User: The target is PTS sugar transporter subunit IIB from Lactobacillus.

Target sequence: MRVLLSCGGKMSSSQLAEYIEDAAKKRNIDDIKVDATSIDAIEDDIQNANYDLVLLAPQVSYRADYIRKEYLDSKNIPLKLIKGSLYNPIHANELLDDIIKFKEKGEEQK

Starting binder sequence: MSERIRQIAKESIEQLAKLDKRVDPEKDYGIKIDFFDGEYYLVLEYYDKDGNYQEWLFPVEYEDIIN

The two are predicted to dock like this:
Amino acid sequence: MRVLLSCGGKMSSSQLAEYIEDAAKKRNIDDIKVDATSIDAIEDDIQNANYDLVLLAPQVSYRADYIRKEYLDSKNIPLKLIKGSLYNPIHANELLDDIIKFKEKGEEQK
Amino acid sequence: MSERIRQIAKESIEQLAKLDKRVDPEKDYGIKIDFFDGEYYLVLEYYDKDGNYQEWLFPVEYEDIIN
């Protein structure tokens, strides 16, 4: 599973992605990859790789509908908003759990 | 800034330092409050030991802000 984590360009998204992948390694999970990007780069990233899930940082959650419509719906890529309460390194395992739940429920209602 | 918010920030940076050696809990850090999606957040800001700017969100209650 390949996840694209997006922020507003001043955010710690690359470090958060690192913490999530480190949490996966500690649990011997080797099939989850998390890439970090800025919200302005999503179009290029989606064109250059195949992602299974896009996560948006809470500070840019207002862009969700535009991003779905312009870049993700045509490729059937789901978008999930990161809760502000989880946007820190302490909750990297909780974010990983959310990714795992999404992966396991990959065909839950659309 | 309330005493409660300053205590939450101190505890949060200390937790981060336990997780990541790049975090220096003795270095200056910034605190601000933000509100979105119907919830209040402590915004913790700092430069880590590698010089990288970090900004994290921690949930807080209105009662924390006024005390």
């Amino acid at each position: 599973m390949r996840v694209l984590l997006s922020c507003g360009g001043k955010m710690s998204s690359s470090q958060l992605a690192e913490y999530i992948e480190d949490a996966a390694k500690k649990r011997n999970i080797d099939d989850i990859k998390v890439d970090a990007t800025s919200i302005d780069a999503i179009e290029d990233d989606i064109q250059n790789a195949n992602y299974d899930l896009v996560l948006l940082a809470p500070q840019v959650s207002y862009r969700a509908d535009y991003i779905r419509k312009e870049y993700l719906d045509s490729k059937n890529i789901p978008l999930k908003l990161i809760k502000g309460s989880l946007y820190n390194p302490i909750h990297a395992n909780e974010l990983l759990d959310d990714i795992i739940k999404f992966k396991e429920k990959g065909e839950e209602q659309k | 800034m309330s005493e409660r918010i300053r205590q939450i920030a101190k505890e949060s940076i200390e937790q981060l330092a336990k997780l990541d050696k790049r975090v220096d809990p003795e270095k200056d850090y910034g605190i601000k409050i933000d509100f979105f999606d119907g919830e209040y957040y402590l915004v913790l800001e700092y430069y880590d030991k590698d010089g990288n700017y970090q900004e994290w969100l921690f949930p807080v209650e209105y009662e924390d802000i006024i005390n």

Reply: All structures and outcomes here are computed, not measured, with binding changes reflecting how a model rates each variant's predicted interface.

User: What does L57I do?

Reply: Leu57, on the binder's third strand, rests against target Pro58, Gly84 and Tyr87, and its backbone hydrogen-bonds to Tyr87 and Asn88. The candidate ranks about level with the start, which remains the baseline. Isoleucine loses Pro58 and the Tyr87 hydrogen bond but keeps the rest, so a similar hydrophobic side chain seems tolerated.

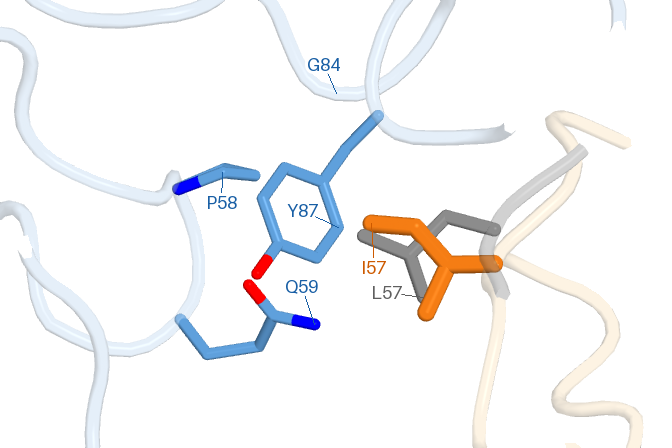
L57I near target Pro58, Gln59, Gly84 and Tyr87, with the old side chain gray, the new one orange and target residues blue. Throughout, dashed lines are the polar contacts of just the one model drawn; the text counts only contacts that most of the models share.

User: How about Q15E+F58Y?

Reply: Binder Gln15, in the first helix, touches target Ile90, while Phe58, on the third strand, touches Asn88 and Ile90. The predicted effect is negative. Glu15 still reaches Ile90, but Tyr58 and binder Leu16 lose it. Thinner cover of that hydrophobic residue, or the new charge beside it, may be responsible.

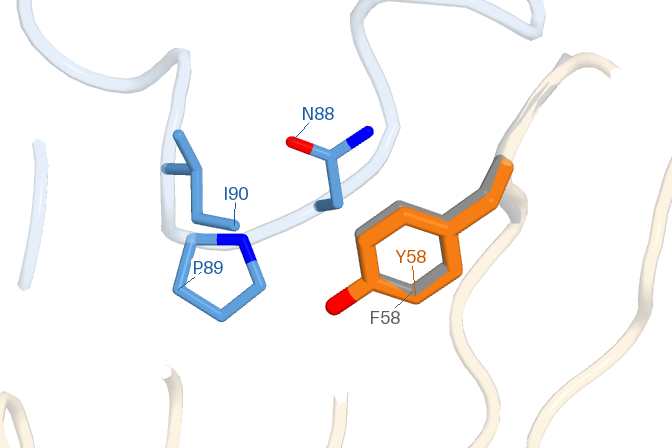
F58Y beside target Asn88, Pro89 and Ile90.

User: And Q15I+D20W+D37R?

Reply: Besides Gln15's contact with Ile90, this involves two binder loop residues: Asp20 hydrogen-bonds to target Tyr19, and Asp37 grazes target Ser61. The candidate ranks lower, and the model cannot place it reliably. Losing Asp20's hydrogen bond is one possible cause among three simultaneous changes.

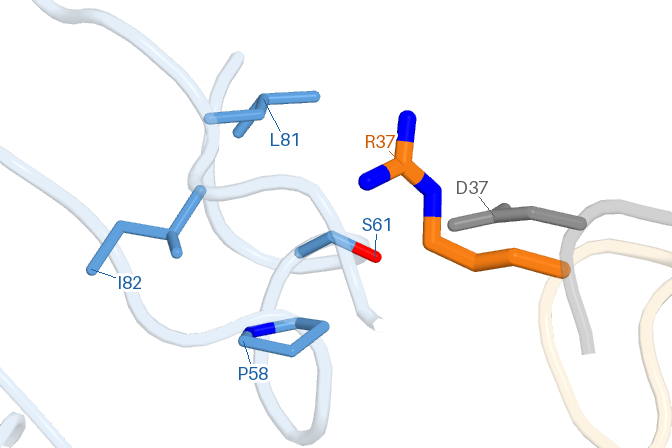
D37R with target Pro58, Ser61, Leu81 and Ile82.

User: What happens with Q54Y?

Reply: Gln54, on the binder's third strand, hydrogen-bonds to target Ser12 and leans on target Gln15. Here the predicted effect is negative. Tyrosine touches target Met11 and Gln15 but drops the hydrogen bond, and binder Trp56 loses target Tyr19. The ring may be too bulky for this spot.

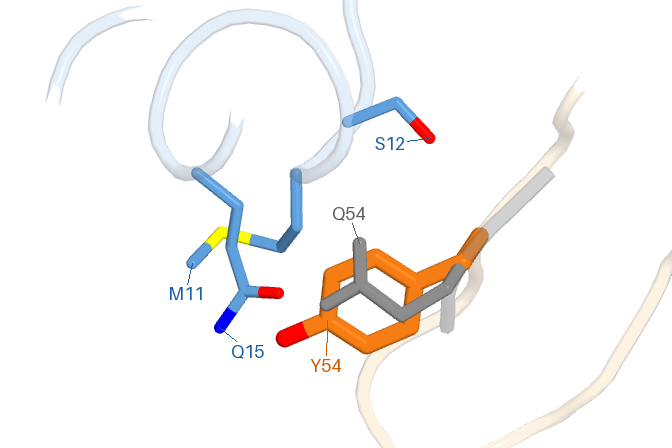
Q54Y beside target Met11, Ser12 and Gln15.

User: What about Y53D+F58Q+P59N?

Reply: All three lie on the binder's third strand. Tyr53 skims target Lys10 and Ser12, Phe58 meets Asn88 and Ile90, and Pro59 touches Ser85. The ranking is essentially unchanged, so the start stays the baseline. Asp53 and binder Glu45 form salt bridges with Lys10, Asp53's backbone bonds to target Met11, and Asn59 keeps Ser85. Gln58 has no lasting contact, so gains and losses may cancel.

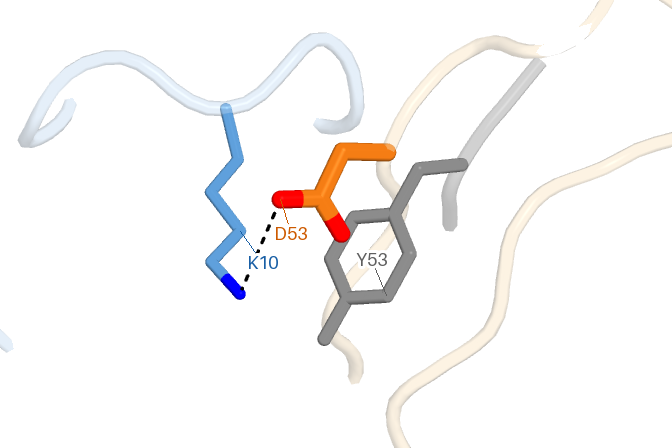
Y53D next to target Lys10.

User: How does F36M+Y53P+F58N fare?

Reply: Phe36, on the binder's first strand, lies against target Pro58. Tyr53 again starts with light contacts to Lys10 and Ser12, and Phe58 with Asn88 and Ile90. This candidate ranks higher and becomes the baseline. Pro53 nestles against target Lys10 and Met11, with a backbone hydrogen bond to Met11, while Met36 and Asn58 only brush the target. The closer fit around Met11 may help, though no single mutation can take the credit.

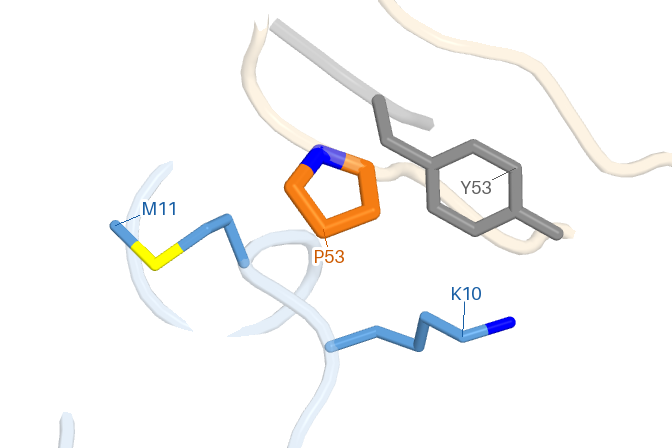
Y53P beside target Lys10 and Met11.

User: What does Q54N do on that baseline?

Reply: Binder Gln54 now touches target Met11 and Gln15 and hydrogen-bonds to Ser12. The predicted effect is positive, and Asn54 is carried forward. The shorter amide only grazes Ser12 and Gln15, and Pro53 loses its hold on Met11. Elsewhere, binder Asn58 gains a hydrogen bond to target Asn88, and Met36 settles against Gln59. A smaller residue may let the binder seat differently, since the local contacts do not explain the gain.

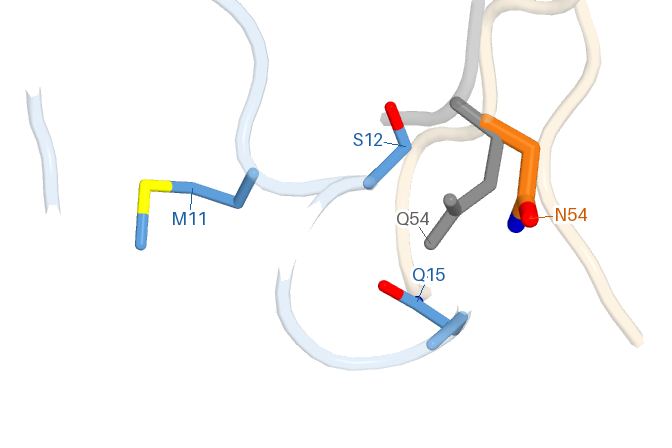
Q54N with target Met11, Ser12 and Gln15.

User: And Q15E+M36F?

Reply: In the binder, Gln15 contacts target Ile90 and Met36 contacts Gln59. The pair ranks far lower. Glu15 retains Ile90, and Phe36 just reaches target Pro58 and Gly84. Binder Glu55 trades Lys10 and Ser12 for a hydrogen bond to Gln59. Both candidates containing Q15E have dropped, which casts suspicion on a charge beside Ile90 without isolating it.

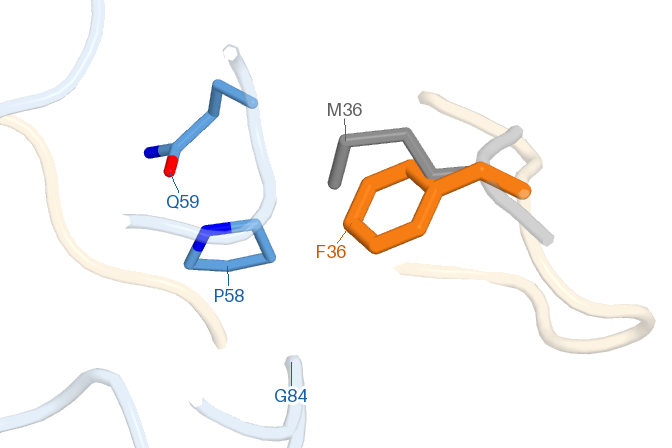
M36F near target Pro58, Gln59 and Gly84.

User: What about Q15F alone?

Reply: The partner of binder Gln15 is again target Ile90. The predicted effect is strongly negative, and no dependable binding arrangement emerges. A ring might seem a natural match for isoleucine, but this helix position may lack room for it.

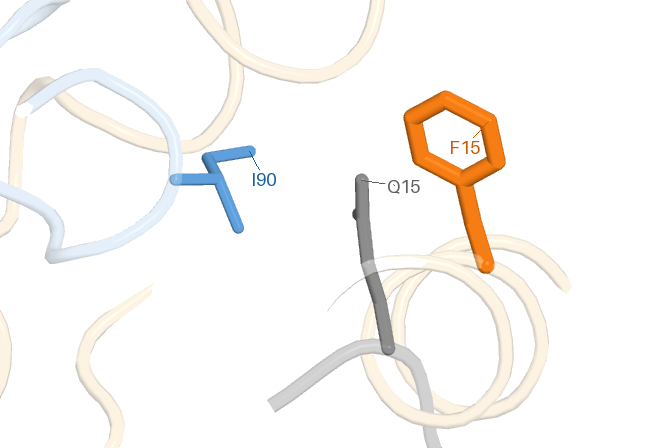
Q15F overlaid on the baseline's pose, beside target Ile90.

User: How does D48Y+W56T turn out?

Reply: Asp48, on the binder's second strand, lightly touches target Gln15. Trp56, on the third, spans target Ser12, Gln15, Leu16, Tyr87, Asn88 and Pro89. The candidate ranks lower. Tyr48 meets Gln15 and hydrogen-bonds to target Tyr19, but Thr56 retains only Asn88. The new contacts probably cannot replace the surface that the large indole ring covers.

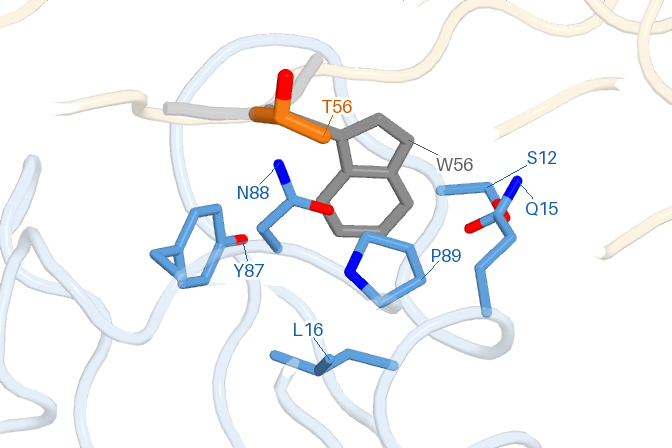
W56T among target Ser12, Gln15, Leu16, Tyr87, Asn88 and Pro89.

User: And M36Y+W56I?

Reply: Binder Met36 sits against target Gln59, and Trp56 fills that same broad patch. The ranking falls steeply. Tyr36 touches Pro58 and Gln59, but Ile56 reaches only Asn88 and Pro89, and binder Leu57 loses its backbone bond to Asn88. Although neither Trp56 mutation appears alone, together they suggest the site needs size as well as hydrophobicity.

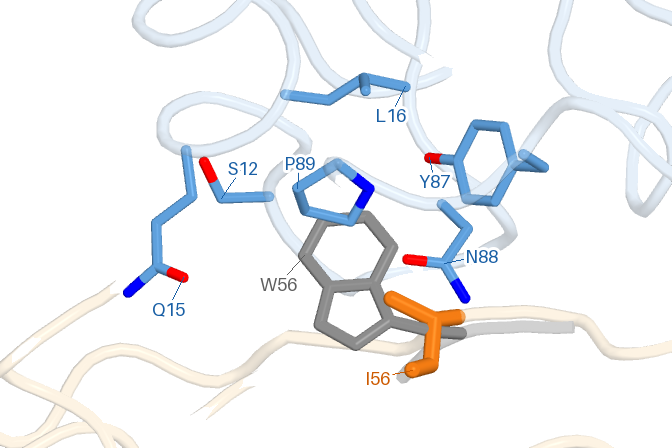
W56I among target Ser12, Gln15, Leu16, Tyr87, Asn88 and Pro89.

User: What does D20F do?

Reply: The binder's loop residue Asp20 rests against target Tyr19 and hydrogen-bonds to it. This mutation ranks much lower, with the binder's placement left uncertain. Phenylalanine cannot accept that hydrogen bond and adds bulk, as does tryptophan in the earlier combination. A small polar residue probably suits this loop better.

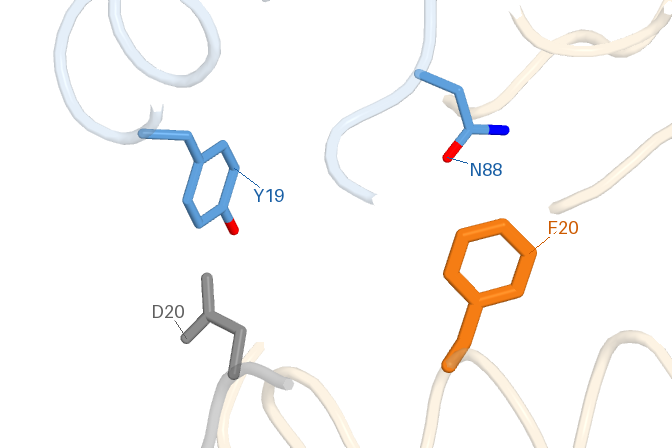
D20F overlaid on the baseline's pose, near target Tyr19 and Asn88.

User: How about E55R?

Reply: Glu55, on the binder's third strand, lies against target Lys10 and has a backbone hydrogen bond with Ser12. The predicted effect is sharply negative, and the model finds no convincing complex. A positive charge beside Lys10 could be repulsive.

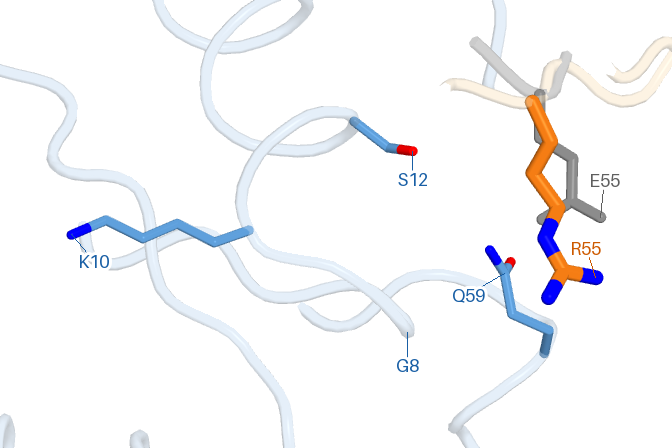
E55R with target Gly8, Lys10, Ser12 and Gln59.

User: And E55D, which keeps the charge?

Reply: It starts from the same Glu55 contacts with target Lys10 and Ser12. It ranks far lower and also lacks a reliable placement, so charge alone cannot explain this position. Glutamate's length may matter, or its greater compatibility with a strand compared with aspartate.

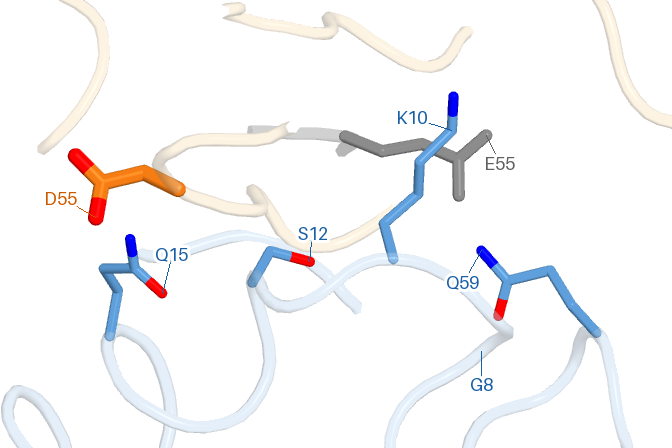
E55D overlaid on the baseline's pose, near target Gly8, Lys10, Ser12, Gln15 and Gln59.

User: What happens with M36D?

Reply: Binder Met36 touches target Gln59. The predicted effect is heavily negative, leaving no trustworthy pose to inspect. A short, charged side chain probably fits poorly by target Pro58 and Gln59, where methionine and phenylalanine offer nonpolar surface.

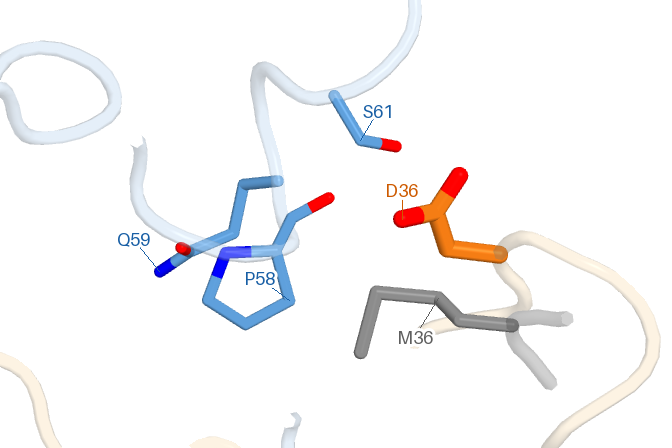
M36D near target Pro58, Gln59 and Ser61.

User: What about M36F+P53F?

Reply: Binder Met36 contacts target Gln59, while Pro53 only skims Met11, Ser12 and Gln15. The candidate ranks higher and is the new baseline. Phe36 rests on target Pro58, Phe53 lies against Lys10, and binder Asn52 picks up target Gln15, although Glu55 loses Lys10 and Ser12. The rings plausibly suit the proline and the lysine's hydrocarbon stem. M36F also appears in the much lower-ranked pair with Q15E, so its own contribution is unclear.

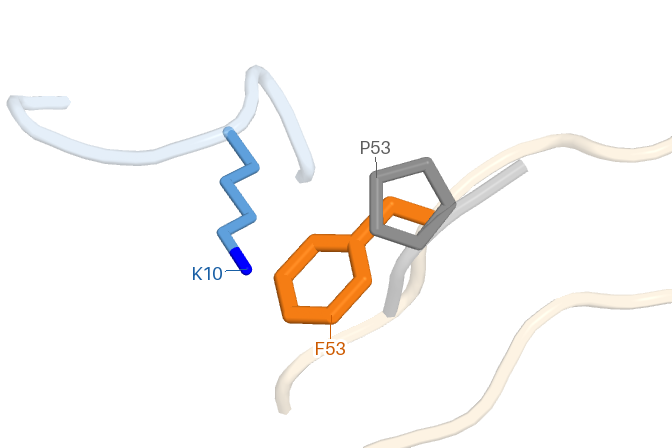
P53F next to target Lys10.

User: And L16Q+L19I+L57P?

Reply: Leu16 and Leu19, in the binder's first helix, both touch target Pro89. Leu57 contacts Gly84 and Tyr87, with backbone hydrogen bonds to Tyr87 and Asn88. This combination ranks far lower. Gln16 hydrogen-bonds to Asn88 and touches Ile90, while Ile19 meets Pro89 and Ile90 and makes a backbone bond with target Tyr19. Pro57 keeps its packing but loses both hydrogen bonds. Proline has no backbone NH and disrupts strands, making it a likely, though unisolated, cause.

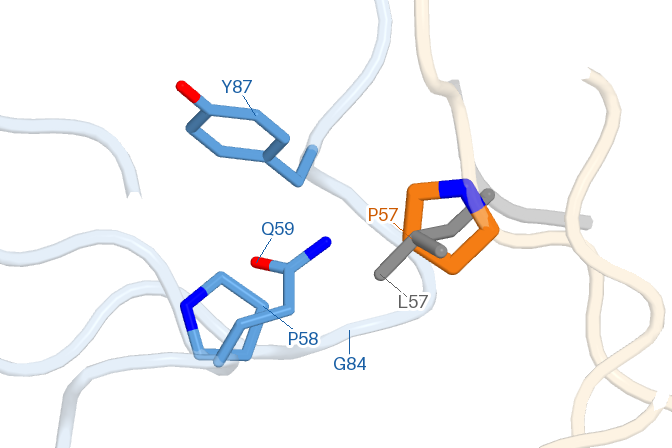
L57P with target Pro58, Gln59, Gly84 and Tyr87.

User: Which design comes out best overall?

Reply: The M36F+P53F candidate does, ranking far higher than the start with a confidently predicted interface. Position 36 is back to phenylalanine, so the net change is Y53F+Q54N+F58N.

Final binder sequence: MSERIRQIAKESIEQLAKLDKRVDPEKDYGIKIDFFDGEYYLVLEYYDKDGNFNEWLNPVEYEDIIN

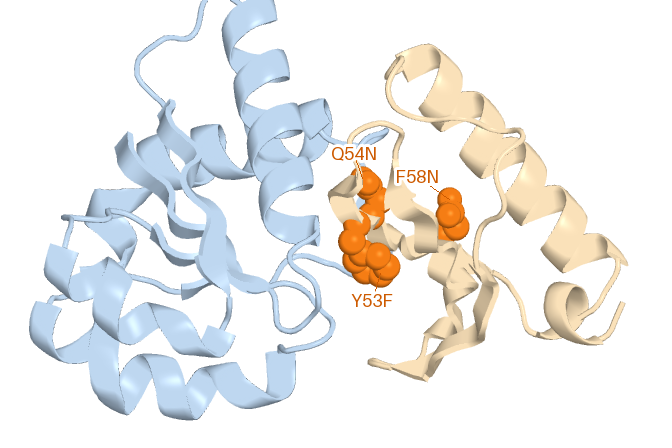
The whole final complex, with the target pale blue, the binder pale orange and side chains that differ from the start as orange spheres.

User: What does this target want from a binder?

Reply: The predictions favor an interface built on the binder's third strand. Its center is a large aromatic, Trp56, spanning the target's Ser12 to Leu16 and Tyr87 to Pro89 stretches. Beside it, position 57 takes leucine or isoleucine, with a backbone free to hydrogen-bond to the target's loop. Short Asn54 is preferred, and Glu55 is worth retaining even though its contacts do not explain its importance.

Around that core, the best design sets binder Phe36 against target Pro58 and binder Phe53 against target Lys10. Position 58 does without a ring and accepts asparagine. The binder's helix covers target Pro89 with Leu16 and Leu19 and meets Ile90 with neutral Gln15, while Asp20 supplies a hydrogen bond to target Tyr19.

The predictions disfavor aromatic bulk at binder positions 15, 20 and 54, aspartate at 36, and arginine or aspartate at 55. On evidence from combined mutations only, they also argue against glutamate at 15, smaller residues at 56 and proline at 57.